Biochemist: The target is interleukin-15 from Gekkota: MNSYFLSSSLNNKPTVTIFILCAYLLQVQAKHDGYLSAALADLKRIKTCSKIDAFLYTAEMTDRSECKASVMNCFILEMEVIWYESKYIRDTTFSNTVLNVLKTVREHSLVKNQSNKTSTCQKCETFGEKKCTEFLKRFEYFIKQLYTELE

The starting minibinder is: MTFREALEAALEELERQKGEPPDFDELVAELSKGFDSWKDLKAAVLAAADSDDEDVDFMTDEEKEYVARRFAKSLKDKMKELGIKKEVLE

Folding the sequences together gives this model.
């Protein structure tokens, strides 16, 4: 039976099954491409974090592709510091936004495909410290660079 | 007293005193009153990394330990800024 072009009924099982599979595949693709975009949108909504007093180790983009996961991990760890401190300044919009960034970037394949084999990558503590607002700008820039490379 | 209990007590006391949420300076000052030394406060913060707090279930044990160390550093730096005299960690 011709499933798509001769469909006399959208209730035809093969046509419905193919549609569901296509919708699922498009949703899976959109999720993969969307993680960095969603994190970037949330980061852009954070205008300031002057109430967060911590100075944060601020990683830098690396030309060594094997260390990009380590750089992202450093940003994630310092974002977790920000989130932890934010619970005590009683700004639920800020803390929820930070948490959304964290949960979104942790789903990215760079993070999920962790490389435990690259011991020569720079440790988080060796990067320069920056105030929270500047740290967030650097993280936003890093995500933009990663997003551009995926396109 | 666990660090979490001390922190919640400090937050509650400051809110009761002022009728508004404290800033970080006020929190650190009140929290420090609950501990005899920086060493004791640091130990309490690091011990809190082992808590089964549902809010941090997304974090690995290594991430929790990292965050605890970084928060302890923030407390120490603030205590120095405020002139709160406790033993200094090297």
């Amino acid at each position: 039976m011709n499933s798509y072009f001769l469909s006399s009924s959208l209730n035809n099982k093969p046509t419905v099954t193919i549609f569901i599979l296509c919708a699922y595949l498009l949703q899976v693709q959109a999720k993969h491409d969307g993680y960095l975009s969603a994190a970037l949108a949330d980061l852009k909504r954070i205008k300031t974090c002057s109430k967060i007093d911590a100075f944060l180790y601020t990683a830098e983009m690396t030309d060594r592709s094997e260390c990009k996961a380590s750089v992202m991990n450093c940003f994630i760890l310092e974002m977790e510091v920000i989130w932890y401190e934010s619970k005590y300044i009683r700004d639920t919009t800020f803390s929820n936004t930070v948490l959304n960034v964290l949960k979104t970037v942790r789903e990215h394949s760079l993070v999920k495909n962790q490389s435990n084999k690259t011991s020569t990558c720079q440790k988080c503590e060796t990067f320069g410290e920056k105030k929270c607002t500047e740290f967030l700008k650097r993280f936003e820039y890093f995500i933009k660079q990663l997003y551009t490379e995926l396109e | 007293m666990t660090f979490r209990e001390a922190l919640e007590a400090a937050l509650e006391e400051l809110e009761r005193q002022k009728g508004e949420p404290p800033d970080f300076d006020e929190l650190v000052a009140e929290l420090s009153k609950g501990f005899d030394s920086w060493k004791d406060l640091k130990a309490a913060v690091l011990a809190a990394a082992d808590s089964d707090d549902e809010d941090v279930d997304f974090m690995t044990d290594e991430e929790k330990e990292y965050v605890a160390r970084r928060f302890a550093k923030s407390l120490k730096d603030k205590m120095k800024e405020l002139g709160i005299k406790k033993e200094v960690l090297e």

Structural biologist: Every structure and binding outcome here is a computational prediction rather than a measurement.

Biochemist: What do the binder mutations E63N and E81H do to binding?

Structural biologist: They weaken predicted binding. Both glutamates in helix 4 lie near acidic target residues, but E63 also touches target L77 and forms a salt bridge with R106. The variant has no reliable placement; losing that bridge may outweigh any relief from repulsion.

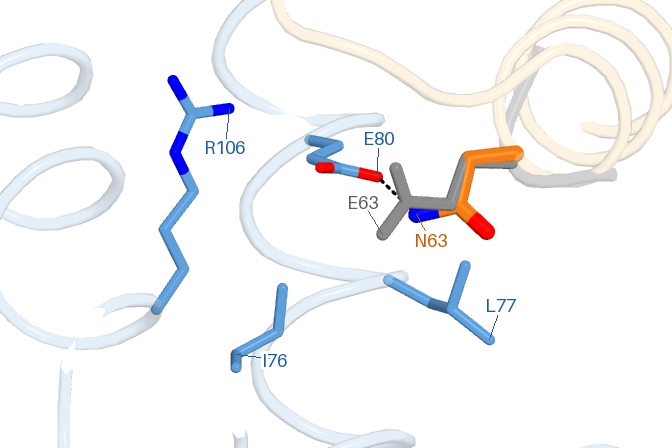
E63N beside target L77, E80 and R106, with the old side chain gray, the new orange and the target blue. Throughout, dashed lines are the polar contacts of just the one model drawn; the discussion ignores those that don't recur across predictions.

Biochemist: Before I order R69D with R70L, does the pair hurt binding?

Structural biologist: Yes, predicted binding suffers badly. In helix 4, R69 only grazes target E125, whereas R70 pairs with target E78, hydrogen-bonds to the F55 backbone and rests against Y57 and V81. Leucine can make neither polar link, a plausible cause.

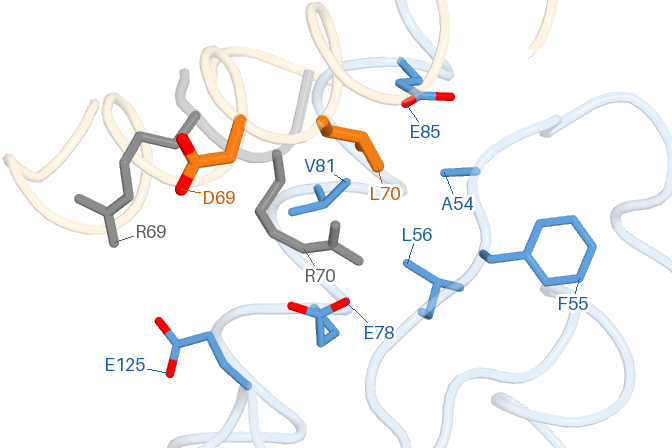
R70L and R69D, overlaid on the earlier pose, near target F55, E78 and E125.

Biochemist: Up, down or flat: how do F24K and R69K affect binding?

Structural biologist: Flat, as modelled, so the start remains the incumbent. In helix 2, F24K trades packing against target D53 for salt bridges to D53 and E85. K69 makes no lasting contact, and target E129 switches partners from K73 to R70.

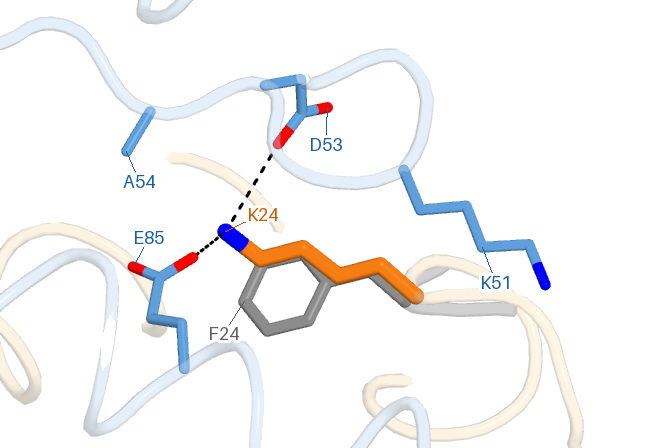
F24K beside target D53 and E85.

Biochemist: What is the expected outcome of L11Y with S74T?

Structural biologist: Probably improved binding, and both enter the incumbent. In helix 1, leucine scarcely reaches target Y88, while tyrosine hydrogen-bonds to its backbone and leans on R90. In helix 4, threonine swaps serine's hydrogen bond to target E85 for packing against D53 and E85. Either larger side chain could be responsible.

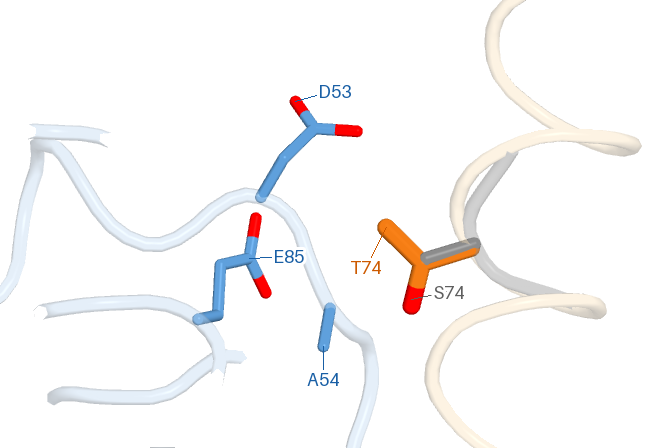
S74T beside target D53 and E85.

Biochemist: What do L7A, F58Y and R70Y do?

Structural biologist: They greatly weaken predicted binding. L7 in helix 1 touches target Y88, and loop residue F58 nestles among target W83, L99 and L102, where a hydroxyl may be unwelcome. Tyrosine at 70 also lacks the charge that pairs with target E78. These effects cannot be separated here.

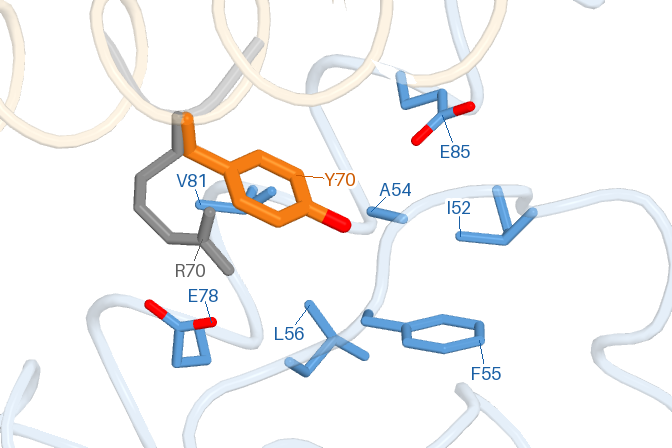
R70Y, overlaid on the earlier pose, near target F55, E78 and V81.

Biochemist: Would Y66V with V67Y hurt binding?

Structural biologist: Yes, severely, in the prediction. These helix 4 neighbours cover target L77, V81 and Y84, and Y66 hydrogen-bonds to target E78. Exchanging them removes that hydroxyl and may leave a gap at 66 while crowding 67.

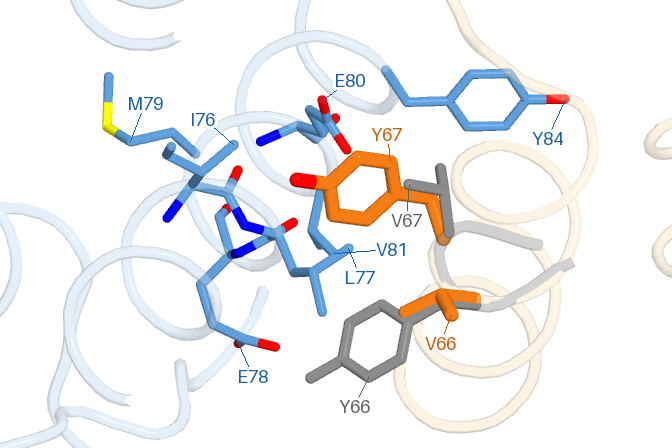
Y66V and V67Y, overlaid on the earlier pose, near target L77, E78, V81 and Y84.

Biochemist: Up, down or flat for E63I with F71I?

Structural biologist: Far down, as computed. Isoleucine cannot keep E63's bridge to target R106. F71, also in helix 4, lies against target Y84, E85 and Y88, a partly aromatic surface that a smaller, branched side chain may cover poorly.

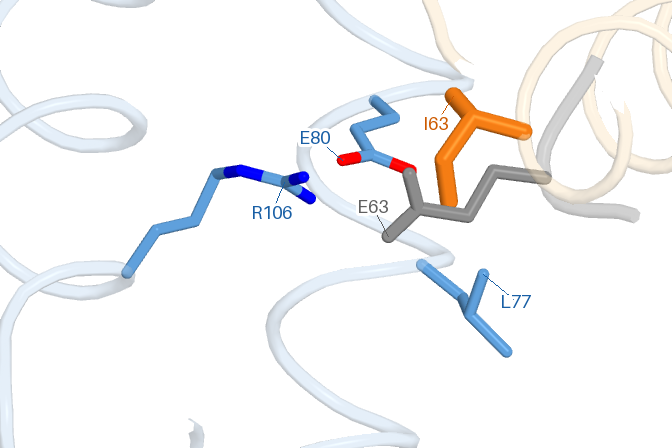
E63I, overlaid on the earlier pose, near target L77, E80 and R106.

Biochemist: What should I expect from D55E, D61P and R70K?

Structural biologist: Probably stronger binding, and all three carry forward. The longer loop residue E55 keeps its contact with target W83 and adds a salt bridge to K87. P61, like the aspartate, has no steady partner, though proline may stabilize the start of helix 4. K70 loses target Y57 but retains F55, E78 and V81, while K73 lets go of target E129. No single mutation can claim the gain.

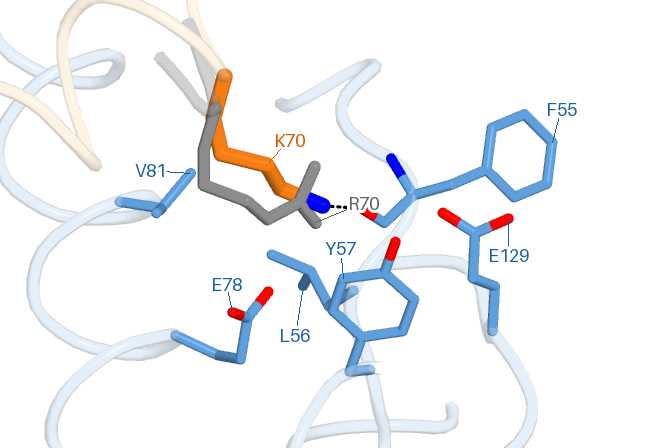
R70K beside target F55, Y57, E78 and V81.

Biochemist: What happens with F24Y, V56W and E63Y?

Structural biologist: Predicted binding falls sharply. In the incumbent, F24 touches target D53 and loop residue V56 touches target W83, where tryptophan may be too bulky. E63 again gives up its charge, though never in isolation. Without a dependable pose, the cause stays uncertain.

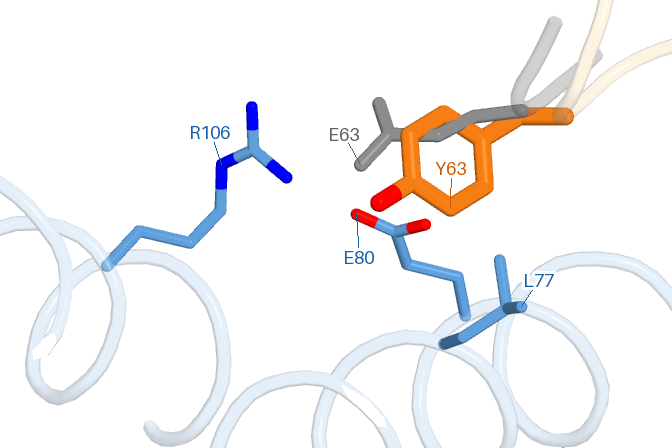
E63Y, overlaid on the earlier pose, near target L77, E80 and R106.

Biochemist: Before V56T and D77R go on my order sheet, do they hurt?

Structural biologist: No, they are predicted to help, and both join the incumbent. Threonine, about valine's size, stays against target W83. In helix 4, D77 has no steady partner, but arginine reaches target F55 and hydrogen-bonds to the D53 backbone; positive charge plausibly suits this acidic region. Elsewhere, binder E8 gains a bridge to target R90, and binder M59 meets target W83.

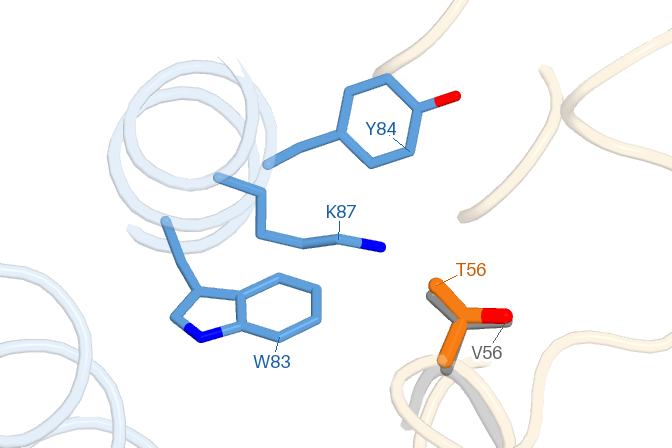
V56T beside target W83, Y84 and K87.

Biochemist: Up, down or flat for V67I with K78Y?

Structural biologist: Steeply down, by prediction. V67 fits against target E80, V81 and Y84, perhaps too snugly for another carbon. Farther along helix 4, tyrosine cannot reproduce K78's salt bridge to target D53. Either could matter.

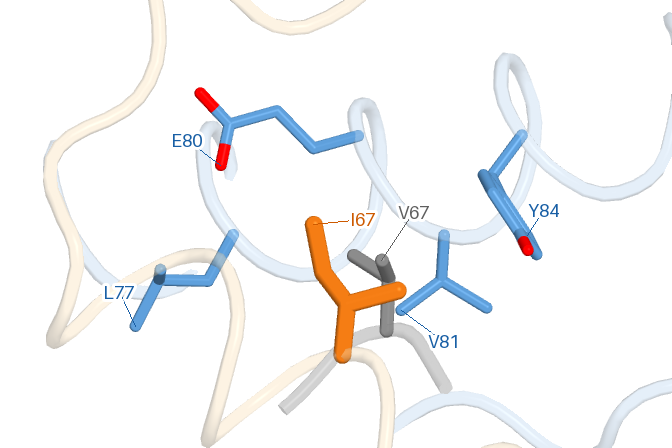
V67I beside target E80, V81 and Y84.

Biochemist: What is the expected result of F58D, K70R and T74L?

Structural biologist: Probably much weaker binding. Aspartate puts a charge where F58 occupies a largely hydrophobic patch beside target E80. Leucine cannot form the hydrogen bond T74 now makes to target E85. Arginine at 70 appears in earlier incumbents, so it seems less suspect.

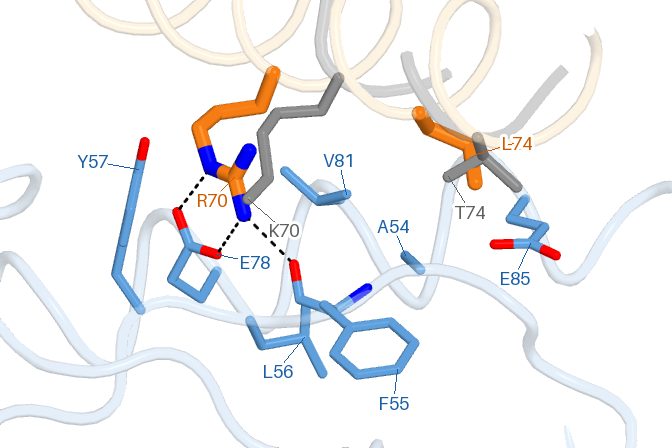
K70R and T74L beside target F55, E78 and E85.

Biochemist: What do R4E and E54P do to binding?

Structural biologist: Nothing notable is predicted, and the incumbent stays. Neither position 4 in helix 1 nor loop position 54 holds a steady target contact, before or after.

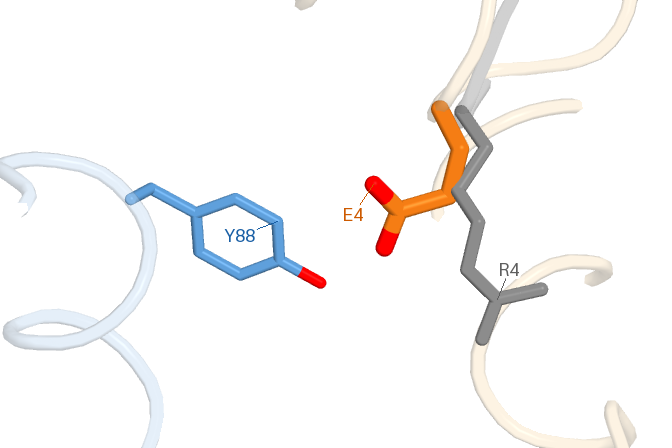
R4E with target Y88.

Biochemist: Does R4E hurt when paired with A9E?

Structural biologist: No, this step is modelled as essentially neutral, and neither is kept. Both helix 1 positions remain without lasting target contacts, which may explain their tolerance of negative charge.

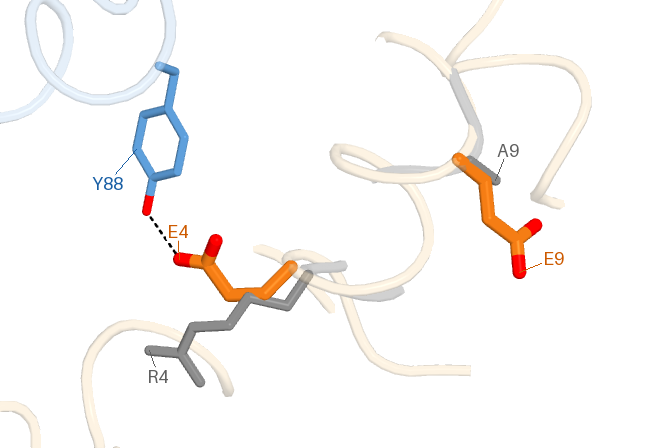
R4E and A9E with target Y88.

Biochemist: Up, down or flat for the binder's L7A, D53P and K70R?

Structural biologist: Flat, as predicted, so none carries forward. A7 still touches target Y88, and the loop proline loses only a glancing contact with target K87. Arginine keeps lysine's partners, now including target E129, and regains Y57. Other contacts shift, with Y11 losing its hydrogen bond but touching target I89. This tolerance suggests that the earlier losses involving L7A or K70R stem from their companion mutations.

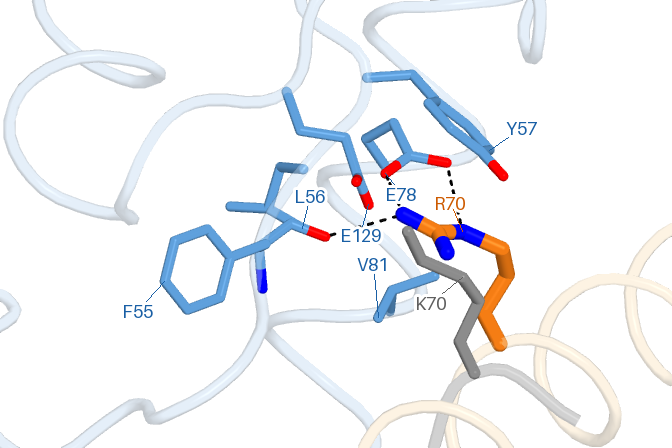
K70R beside target F55, Y57, E78 and E129.

Biochemist: What do you expect from Y11K, E55V and T74R?

Structural biologist: Probably greatly diminished binding. The mutations remove the tyrosine that engages target Y88 and R90, and the acid that pairs with target K87. Lysine may repel target R90, while arginine may be too long for threonine's place by target D53 and E85, despite its complementary charge.

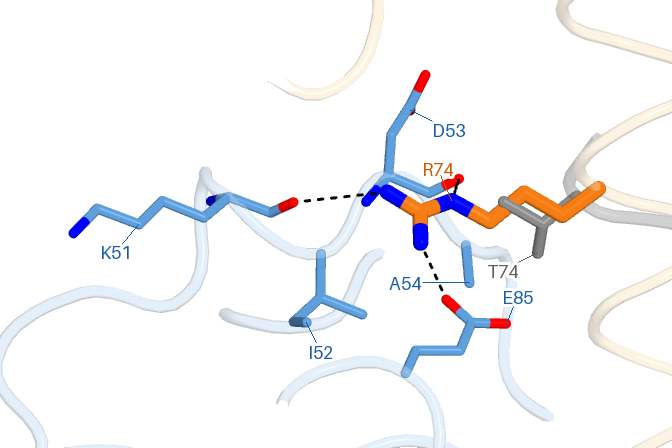
T74R beside target D53 and E85.

Biochemist: Which design comes out best overall?

Structural biologist: The incumbent carrying L11Y, D55E, V56T, D61P, R70K, S74T and D77R. It has a confidently modelled interface and is predicted to bind far better than the start.

Its sequence is: MTFREALEAAYEELERQKGEPPDFDELVAELSKGFDSWKDLKAAVLAAADSDDEETDFMTPEEKEYVARKFAKTLKRKMKELGIKKEVLE

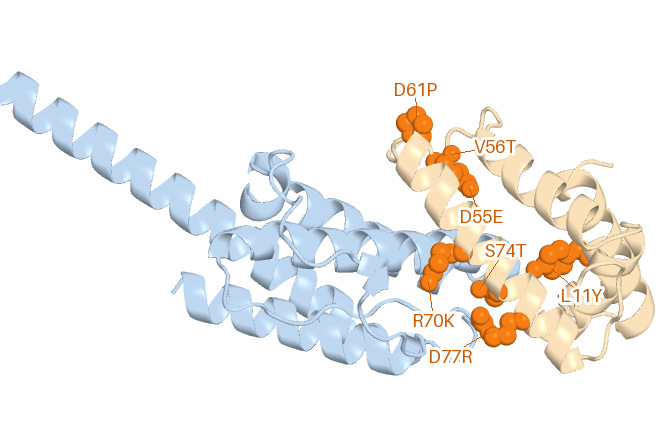
The whole final complex, with the target pale blue, the binder pale orange and side chains that differ from the start as orange spheres.

Biochemist: What does this target want from a binder?

Structural biologist: The predictions favor a hydrophobic core: F58 against target W83, L99 and L102, with aromatic Y66, small V67 and aromatic F71 along the target helix from L77 to Y88. Around it, they favor positive charge facing acidic residues: lysine or arginine at 70 for target E78 and E129, and R77 and K78 near target D53. Binder glutamates at 55 and 63 complement target K87 and R106, tyrosine at 11 reaches target Y88 and R90, and compact threonines suit 56 and 74.

Because the mutations come in groups, individual preferences are inferences. Still, the predictions argue against removing the charge at 63, 70 or 78, replacing the core aromatics, or putting bulky side chains at 56, 67 and 74.